Mutating a minibinder against a phosphopantetheine-binding protein

The target is a phosphopantetheine-binding protein from Pseudomonadota, possibly a single domain of it.

Target sequence: MNTELAQILGDILSVDRPLDGSESLSILGLDSLSVIRLVVKIEEDLHIRFPEEALQASTFLTVDSLSAVVSDLVKDAGI

Starting binder: QSEAEEEDRLRRLAEIIAFALEDYSPEERERVFEEVLREFPEDEEEREALQAYFRAEALAELEAEEQ

Backbone model:
Amino acid sequence: MNTELAQILGDILSVDRPLDGSESLSILGLDSLSVIRLVVKIEEDLHIRFPEEALQASTFLTVDSLSAVVSDLVKDAGI
Amino acid sequence: QSEAEEEDRLRRLAEIIAFALEDYSPEERERVFEEVLREFPEDEEEREALQAYFRAEALAELEAEEQ
Repeated sequence: MNTELAQILGDILSVDRPLDGSESLSILGLDSLSVIRLVVKIEEDLHIRFPEEALQASTFLTVDSLSAVVSDLVKDAGI
Repeated sequence: QSEAEEEDRLRRLAEIIAFALEDYSPEERERVFEEVLREFPEDEEEREALQAYFRAEALAELEAEEQ
């Protein structure tokens, strides 16, 4: 998982341990306000933008689903 | 191009909020939006612009339901 993404997730969800990829983001505490914070922070810190097709519920199901989408976006941006 | 960057930031923020609140009731959307208005705008002009954006979106949604 991208190191910056791991830091962002820990900050947004108030988790100070390594996150397992299979963990549900909703069980970790992600809700409507925190998903807004999360997306804004990811776009600002990683200098990427989620395309409309990536802004969907399935992206935010688990740590793995989000990490995979973000990893692809980072590769596409050439960061 | 500070003005163009501010417009893009506001437009993007509004798009993210719309995604996050897609299935919420009007009352729940308004509650979350009040929190968003306290947290995300950098000044009063941004806050008013974001309010206007969501007011227009709410009116458009009402018109679609009446059709």

All structures and outcomes here come from computation, with no affinity actually measured.

1. The binder mutation Y24E raised predicted affinity over the starting design. Tyr24, in a loop, had touched and hydrogen bonded to the target's Ser32, and Glu24 did both too, so the aromatic ring seemed dispensable. The binder's Ala20 also traded its packing against Ser32 for a backbone hydrogen bond, which may have contributed. This mutant became the best design so far.

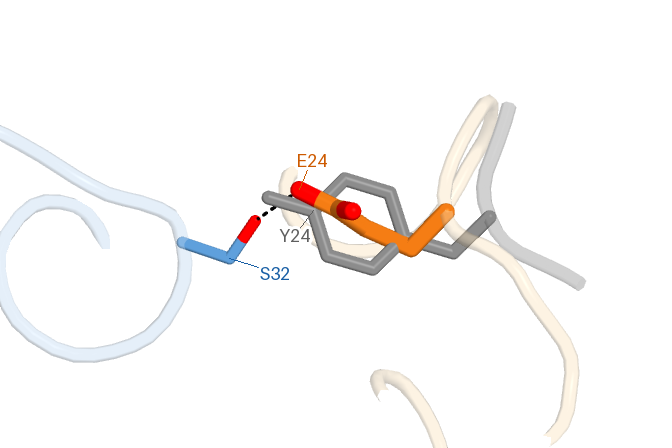
Y24E beside target Ser32, with the old side chain gray, the new one orange and target residues blue. The close-ups each come from a single predicted structure, whose polar contacts are dashed; some don't hold up in repeat predictions, and the text doesn't count them.

2. E39D/F40Q, in helix 2, came out behind in the prediction and was dropped. Asp39 preserved the salt bridge to target Arg37 but lacked the longer glutamate's packing against it. Phe40 had covered the target's Ile36, Arg37 and Val40, whereas polar Gln40 found no steady partner. Reduced nonpolar contact is a plausible cause.

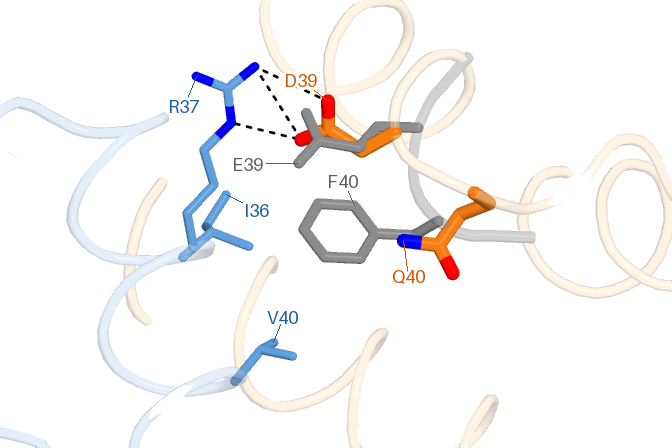
E39D/F40Q with target Ile36, Arg37 and Val40.

3. With F19Q/E39T, predicted affinity fell steeply, and the mutant was discarded. Phe19, in helix 1, had rested against the target's Leu55, Gln56 and Phe60, while Glu39 paired with target Arg37. The mutations removed an aromatic ring and a charge together, and no reliable binding arrangement emerged to show which mattered more.

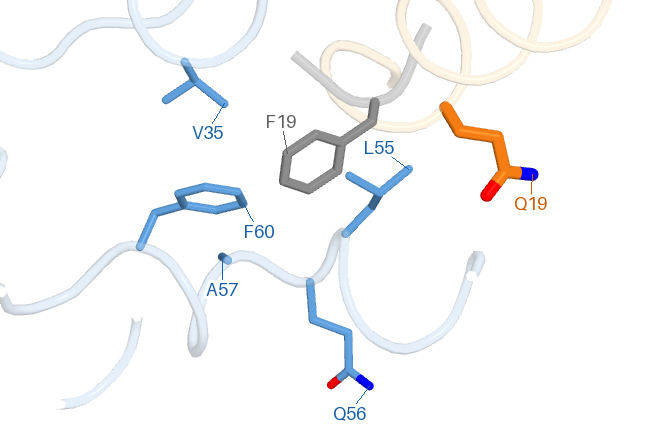
F19Q with target Val35, Leu55, Gln56, Ala57 and Phe60.

4. L13I/I17T, in helix 1, was superior by the score and became the best design so far. Ile13, like the leucine before it, only grazed the target, and the smaller Thr17 retained contact with target Ile36. Nearby, the binder's Arg9 gained a salt bridge to target Glu44 and its Ile16 reached target Val40, although Glu24 lost some contact with Ser32. The helix may have settled more favorably, but neither mutation can be credited alone.

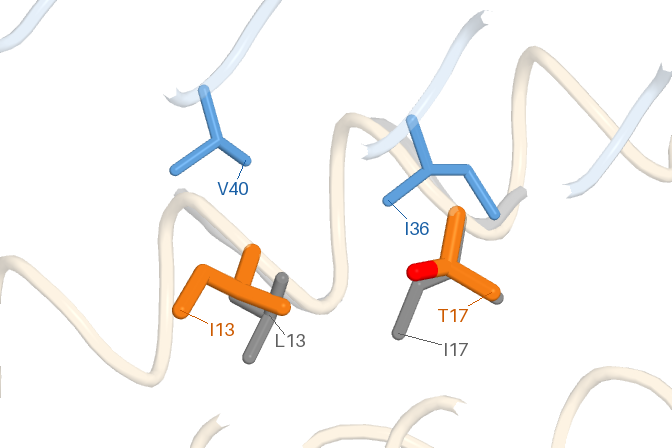
L13I/I17T with target Ile36 and Val40.

5. F19V/V36H was predicted to be severely damaging and was set aside. Valine is hydrophobic but probably too short to replace Phe19 against the target's Leu55 and Phe60. In helix 2, Val36 had met target Ile36, a nonpolar partner that may suit histidine poorly. The complex could not be modelled with confidence, so both explanations are tentative.

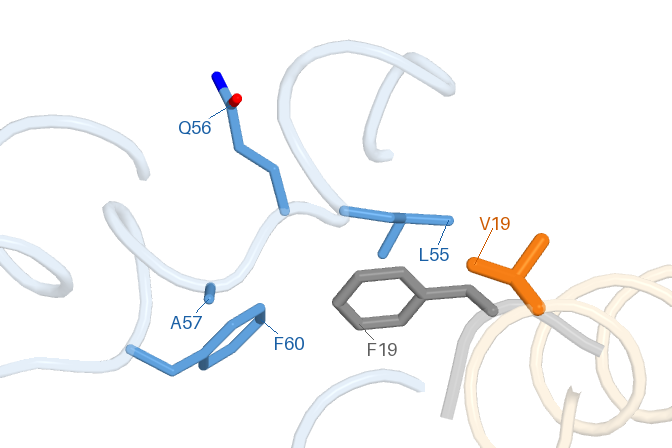
F19V with target Leu55, Gln56, Ala57 and Phe60.

6. D8R/R12L, in helix 1, fell far behind in the prediction and was not kept. Asp8 had formed a salt bridge with target Arg49, and Arg8 put a like charge there instead. Arg12 had lain along Arg49 despite their shared charge, paired with target Glu43 and hydrogen bonded to the backbone of target Phe50. Leucine can form neither polar interaction and scarcely reached those partners.

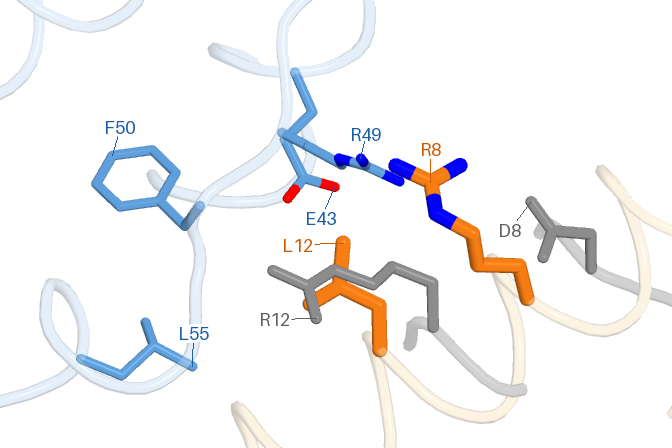
D8R/R12L with target Glu43, Arg49, Phe50 and Leu55.

7. F19Q/V32S was expected to hurt badly and was rejected. Along with the Phe19 ring, it removed the helix 2 valine that touched target Leu33. Two nonpolar side chains thus became polar, and the binder had no dependable placement. Glutamine at 19 had now fared poorly with two different companions, which cast suspicion on it without isolating it.

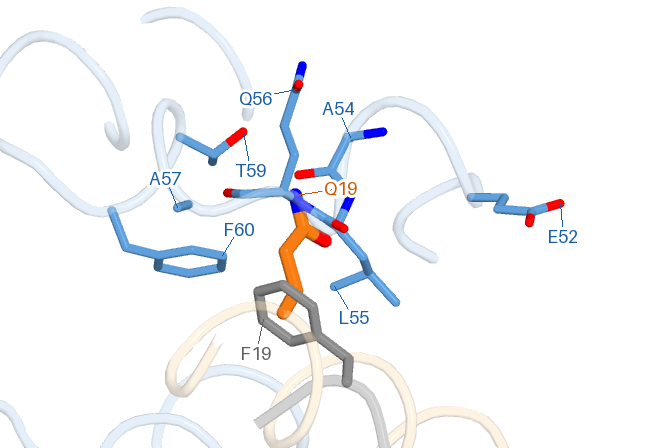
F19Q, overlaid on the earlier design's pose, with target residues including Leu55, Gln56 and Phe60.

8. For E24L/F40L, predicted affinity dropped sharply, so neither mutation was retained. Leu24 could not supply Glu24's hydrogen bond to target Ser32. Leu40 only skimmed the target's Ile36 and Val40, where Phe40 had made fuller contact, and the binder's Glu39 lost its packing against Arg37. Hydrophobicity without enough reach seemed a poor substitute at 40, though the lost hydrogen bond could matter as much.

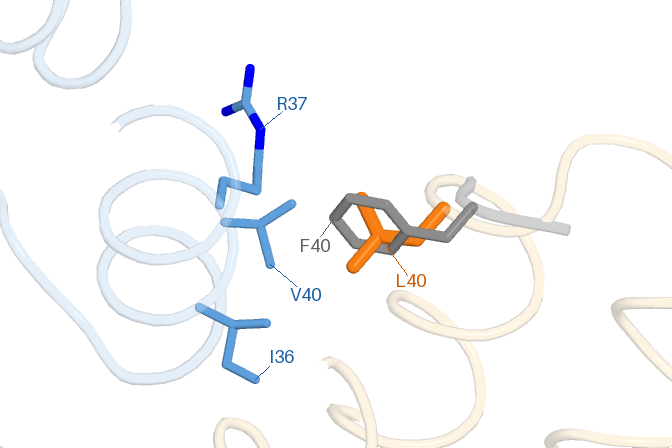
F40L with target Ile36, Arg37 and Val40.

9. F19T/V36F was far inferior by the score and went no further. Thr19 held on to target Leu55 but lost Gln56 and Phe60. Phe36 reached more of the target than valine had, spanning Leu33, Ile36 and Arg37. However, the binder shifted, losing its Ile16 contact with Ile36, its Ala20 hydrogen bond and its Asp8 salt bridge. The added bulk apparently did not compensate.

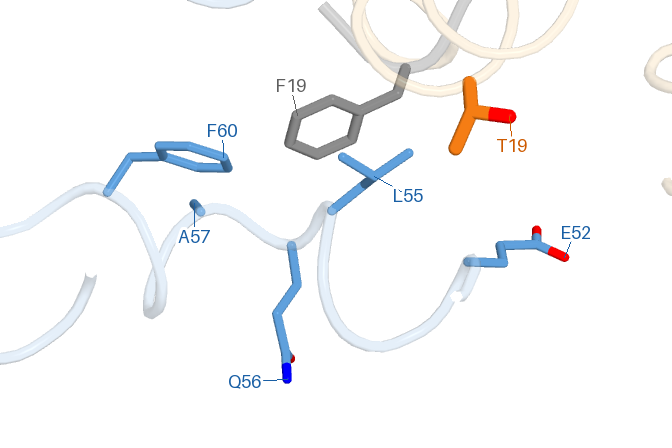
F19T with target Glu52, Leu55, Gln56, Ala57 and Phe60.

10. I16W/E24Q brought a large fall in predicted affinity and was abandoned. Ile16, in helix 1, had nestled against the target's Ile36, Val39 and Val40. Trp16 kept Val39 but otherwise turned to Phe50, Leu55 and Phe60, and the binder moved, suggesting that tryptophan was too large for the original fit. Gln24 lost the bond to target Ser32 despite being capable of hydrogen bonding.

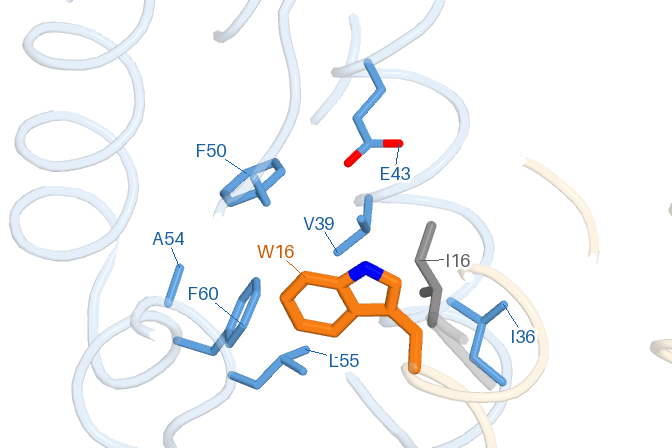
I16W with target residues including Ile36, Val39, Phe50, Leu55 and Phe60.

11. The prediction put F19D/E39P far behind, and it was dropped. Aspartate brought a charge to the position facing the target's Leu55 and Phe60. Proline removed the acid that paired with target Arg37 and could also distort helix 2. With no trustworthy model of the complex, these remain chemical inferences.

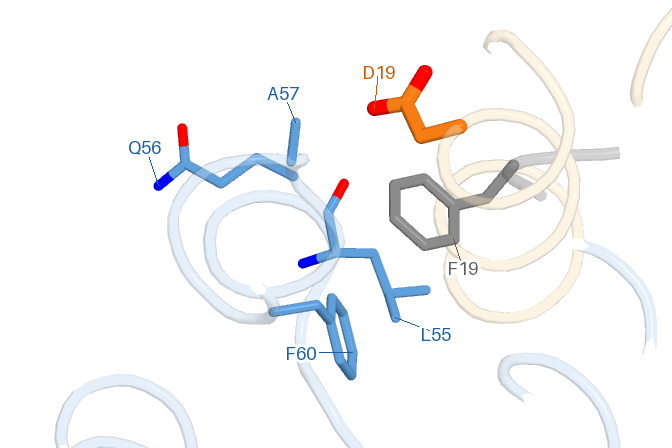
F19D, overlaid on the earlier design's pose, with target Leu55, Gln56, Ala57 and Phe60.

12. F19M/A20P was predicted to be highly damaging and was also left behind. Methionine is nonpolar but lacks Phe19's flat ring. Ala20 had sat close to the target's Ser32 and Ile36, hydrogen bonding to Ser32 through its backbone, and proline could disturb helix 1 just there. No convincing pose was found, and the proline makes methionine hard to judge.

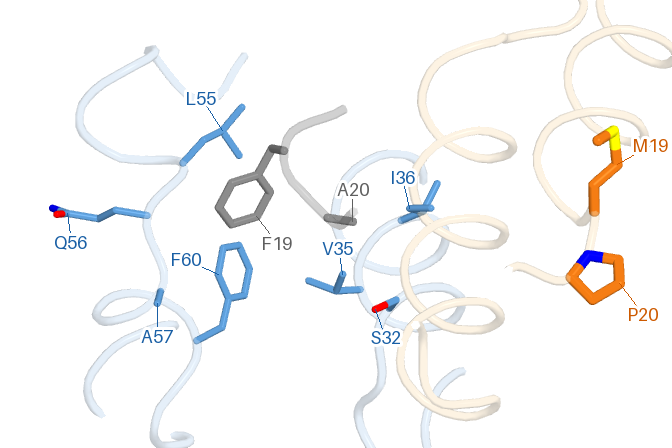
F19M/A20P, overlaid on the earlier design's pose, with target residues including Ser32, Ile36, Leu55 and Phe60.

13. Predicted affinity fell a long way with F19Y/V36S, which was not adopted. Tyr19 kept phenylalanine's target partners, added Val35 and hydrogen bonded to the backbone of Gln56. Ser36, however, lost touch with target Ile36, and the binder's Asp8 salt bridge and Ala20 hydrogen bond disappeared. New polar contacts from the binder's Glu28 and Arg31 came with a like-charge encounter between Glu28 and target Asp31. Serine may have been the costly part, but tyrosine was not tested alone.

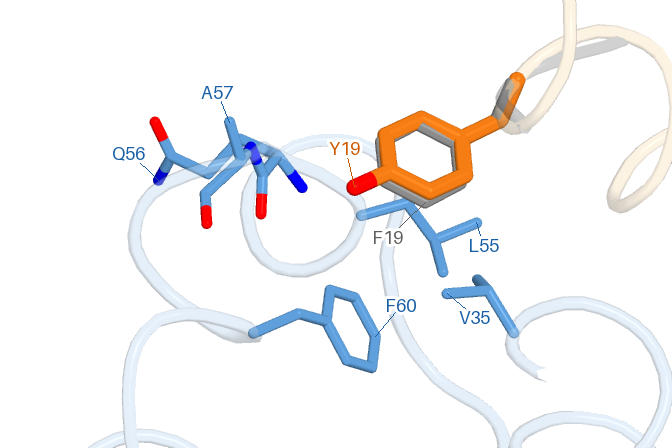
F19Y with target Val35, Leu55, Gln56, Ala57 and Phe60.

14. A20F/L21F, in helix 1, was inferior by the score and was passed over. Phe20 left the target's Ser32 and Ile36 for Val35, Leu55, Gln56 and Phe60, overlapping the patch used by Phe19. Phe21 took up Ser32 and Ile36, but the binder's Ile16 and Thr17 both lost Ile36. The new rings seemed to displace existing packing as much as add to it.

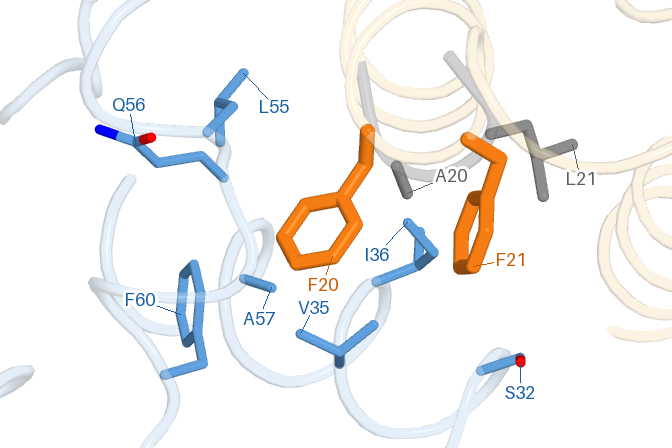
A20F/L21F, with the old binder overlaid on the new pose, near target residues including Ser32, Ile36, Leu55 and Phe60.

15. P41A/Y53F came out ahead in the prediction and became the best design so far. Neither loop position 41 nor helix 3 position 53 steadily touched the target before or after. The Asp8 salt bridge was lost, as were Phe40's contacts with target Ile36 and Arg37, so the contacts do not explain the gain. An effect on the binder's own fold is possible.

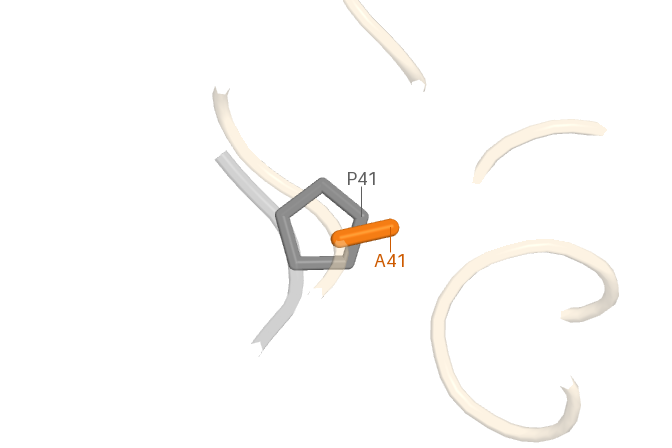
P41A, with no target residue near enough to draw.

16. A49I/E61Q was predicted to be tolerated, with essentially no change, and was not carried forward. Both positions lie in helix 3 and had no lasting target contact in either form, consistent with the added bulk and lost charge mattering little.

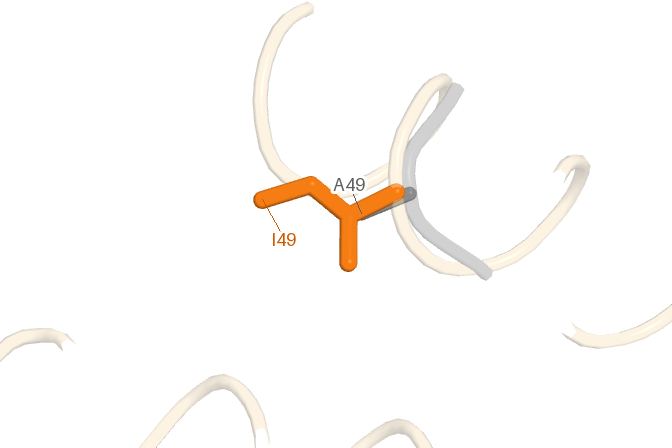
A49I, with no target residue near enough to draw.

17. A20T/V36W was expected to hurt greatly and was discarded. Thr20 lost alanine's backbone hydrogen bond to target Ser32 and only brushed Val35 and Ile36. Trp36 spread over the target's Leu33, Ile36 and Arg37, but the binder's Phe19 lost Gln56 and Phe60, and its Ile16 lost Val40. Extra bulk at one or both positions may have pried these contacts apart.

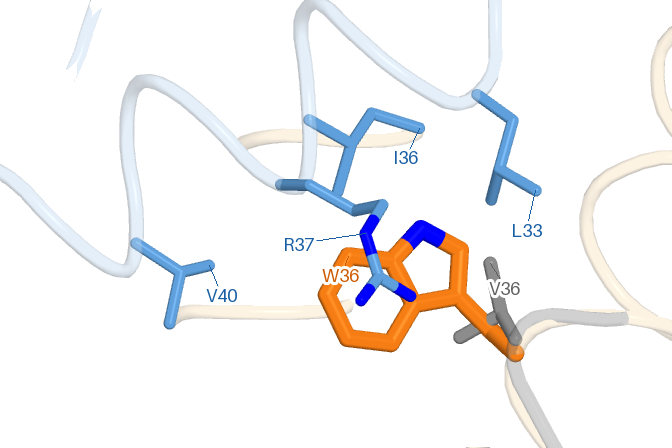
V36W with target Leu33, Ile36, Arg37 and Val40.

The best design overall was mutant 15, carrying L13I/I17T/Y24E/P41A/Y53F. It was far superior to the start by the score, with a confidently predicted interface.

Final binder: QSEAEEEDRLRRIAEITAFALEDESPEERERVFEEVLREFAEDEEEREALQAFFRAEALAELEAEEQ

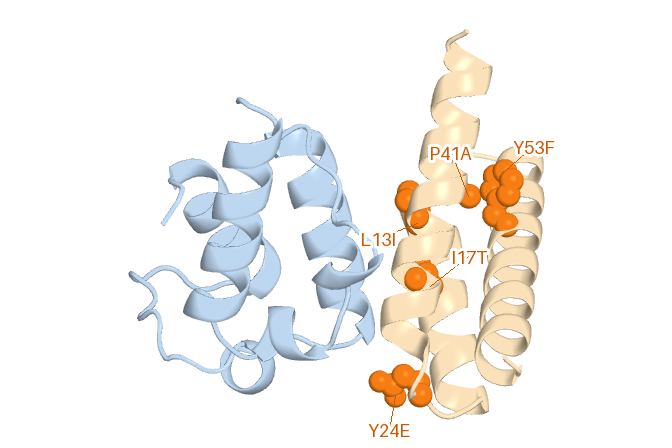
The final complex, with the target pale blue, the binder pale orange and side chains that differ from the start as orange spheres.

The predictions favor a closely fitted nonpolar core. Binder Ile16 meets the target's Ile36, Val39 and Val40, with Thr17, a small Ala20 and Val36 also gathered around Ile36. Phe19 covers target Leu55, Gln56 and Phe60, and every mutant replacing it fared far worse, though always alongside a second mutation. On helix 2, binder Val32 and Glu35 touch target Leu33, and Phe40 meets target Val40.

Around that core, the predictions favor complementary polar groups: binder Arg9 for target Glu44, Arg12 for Glu43 and the Phe50 backbone, Glu39 for Arg37, and Glu24 and the Ala20 backbone for Ser32. They argue against bulky rings at binder positions 16, 20 and 36, polar replacements at 32, 36 and 40, prolines in the contacting helices, and removing those charged partners. Since only Y24E was tested singly, these preferences are mostly inferences from paired mutations.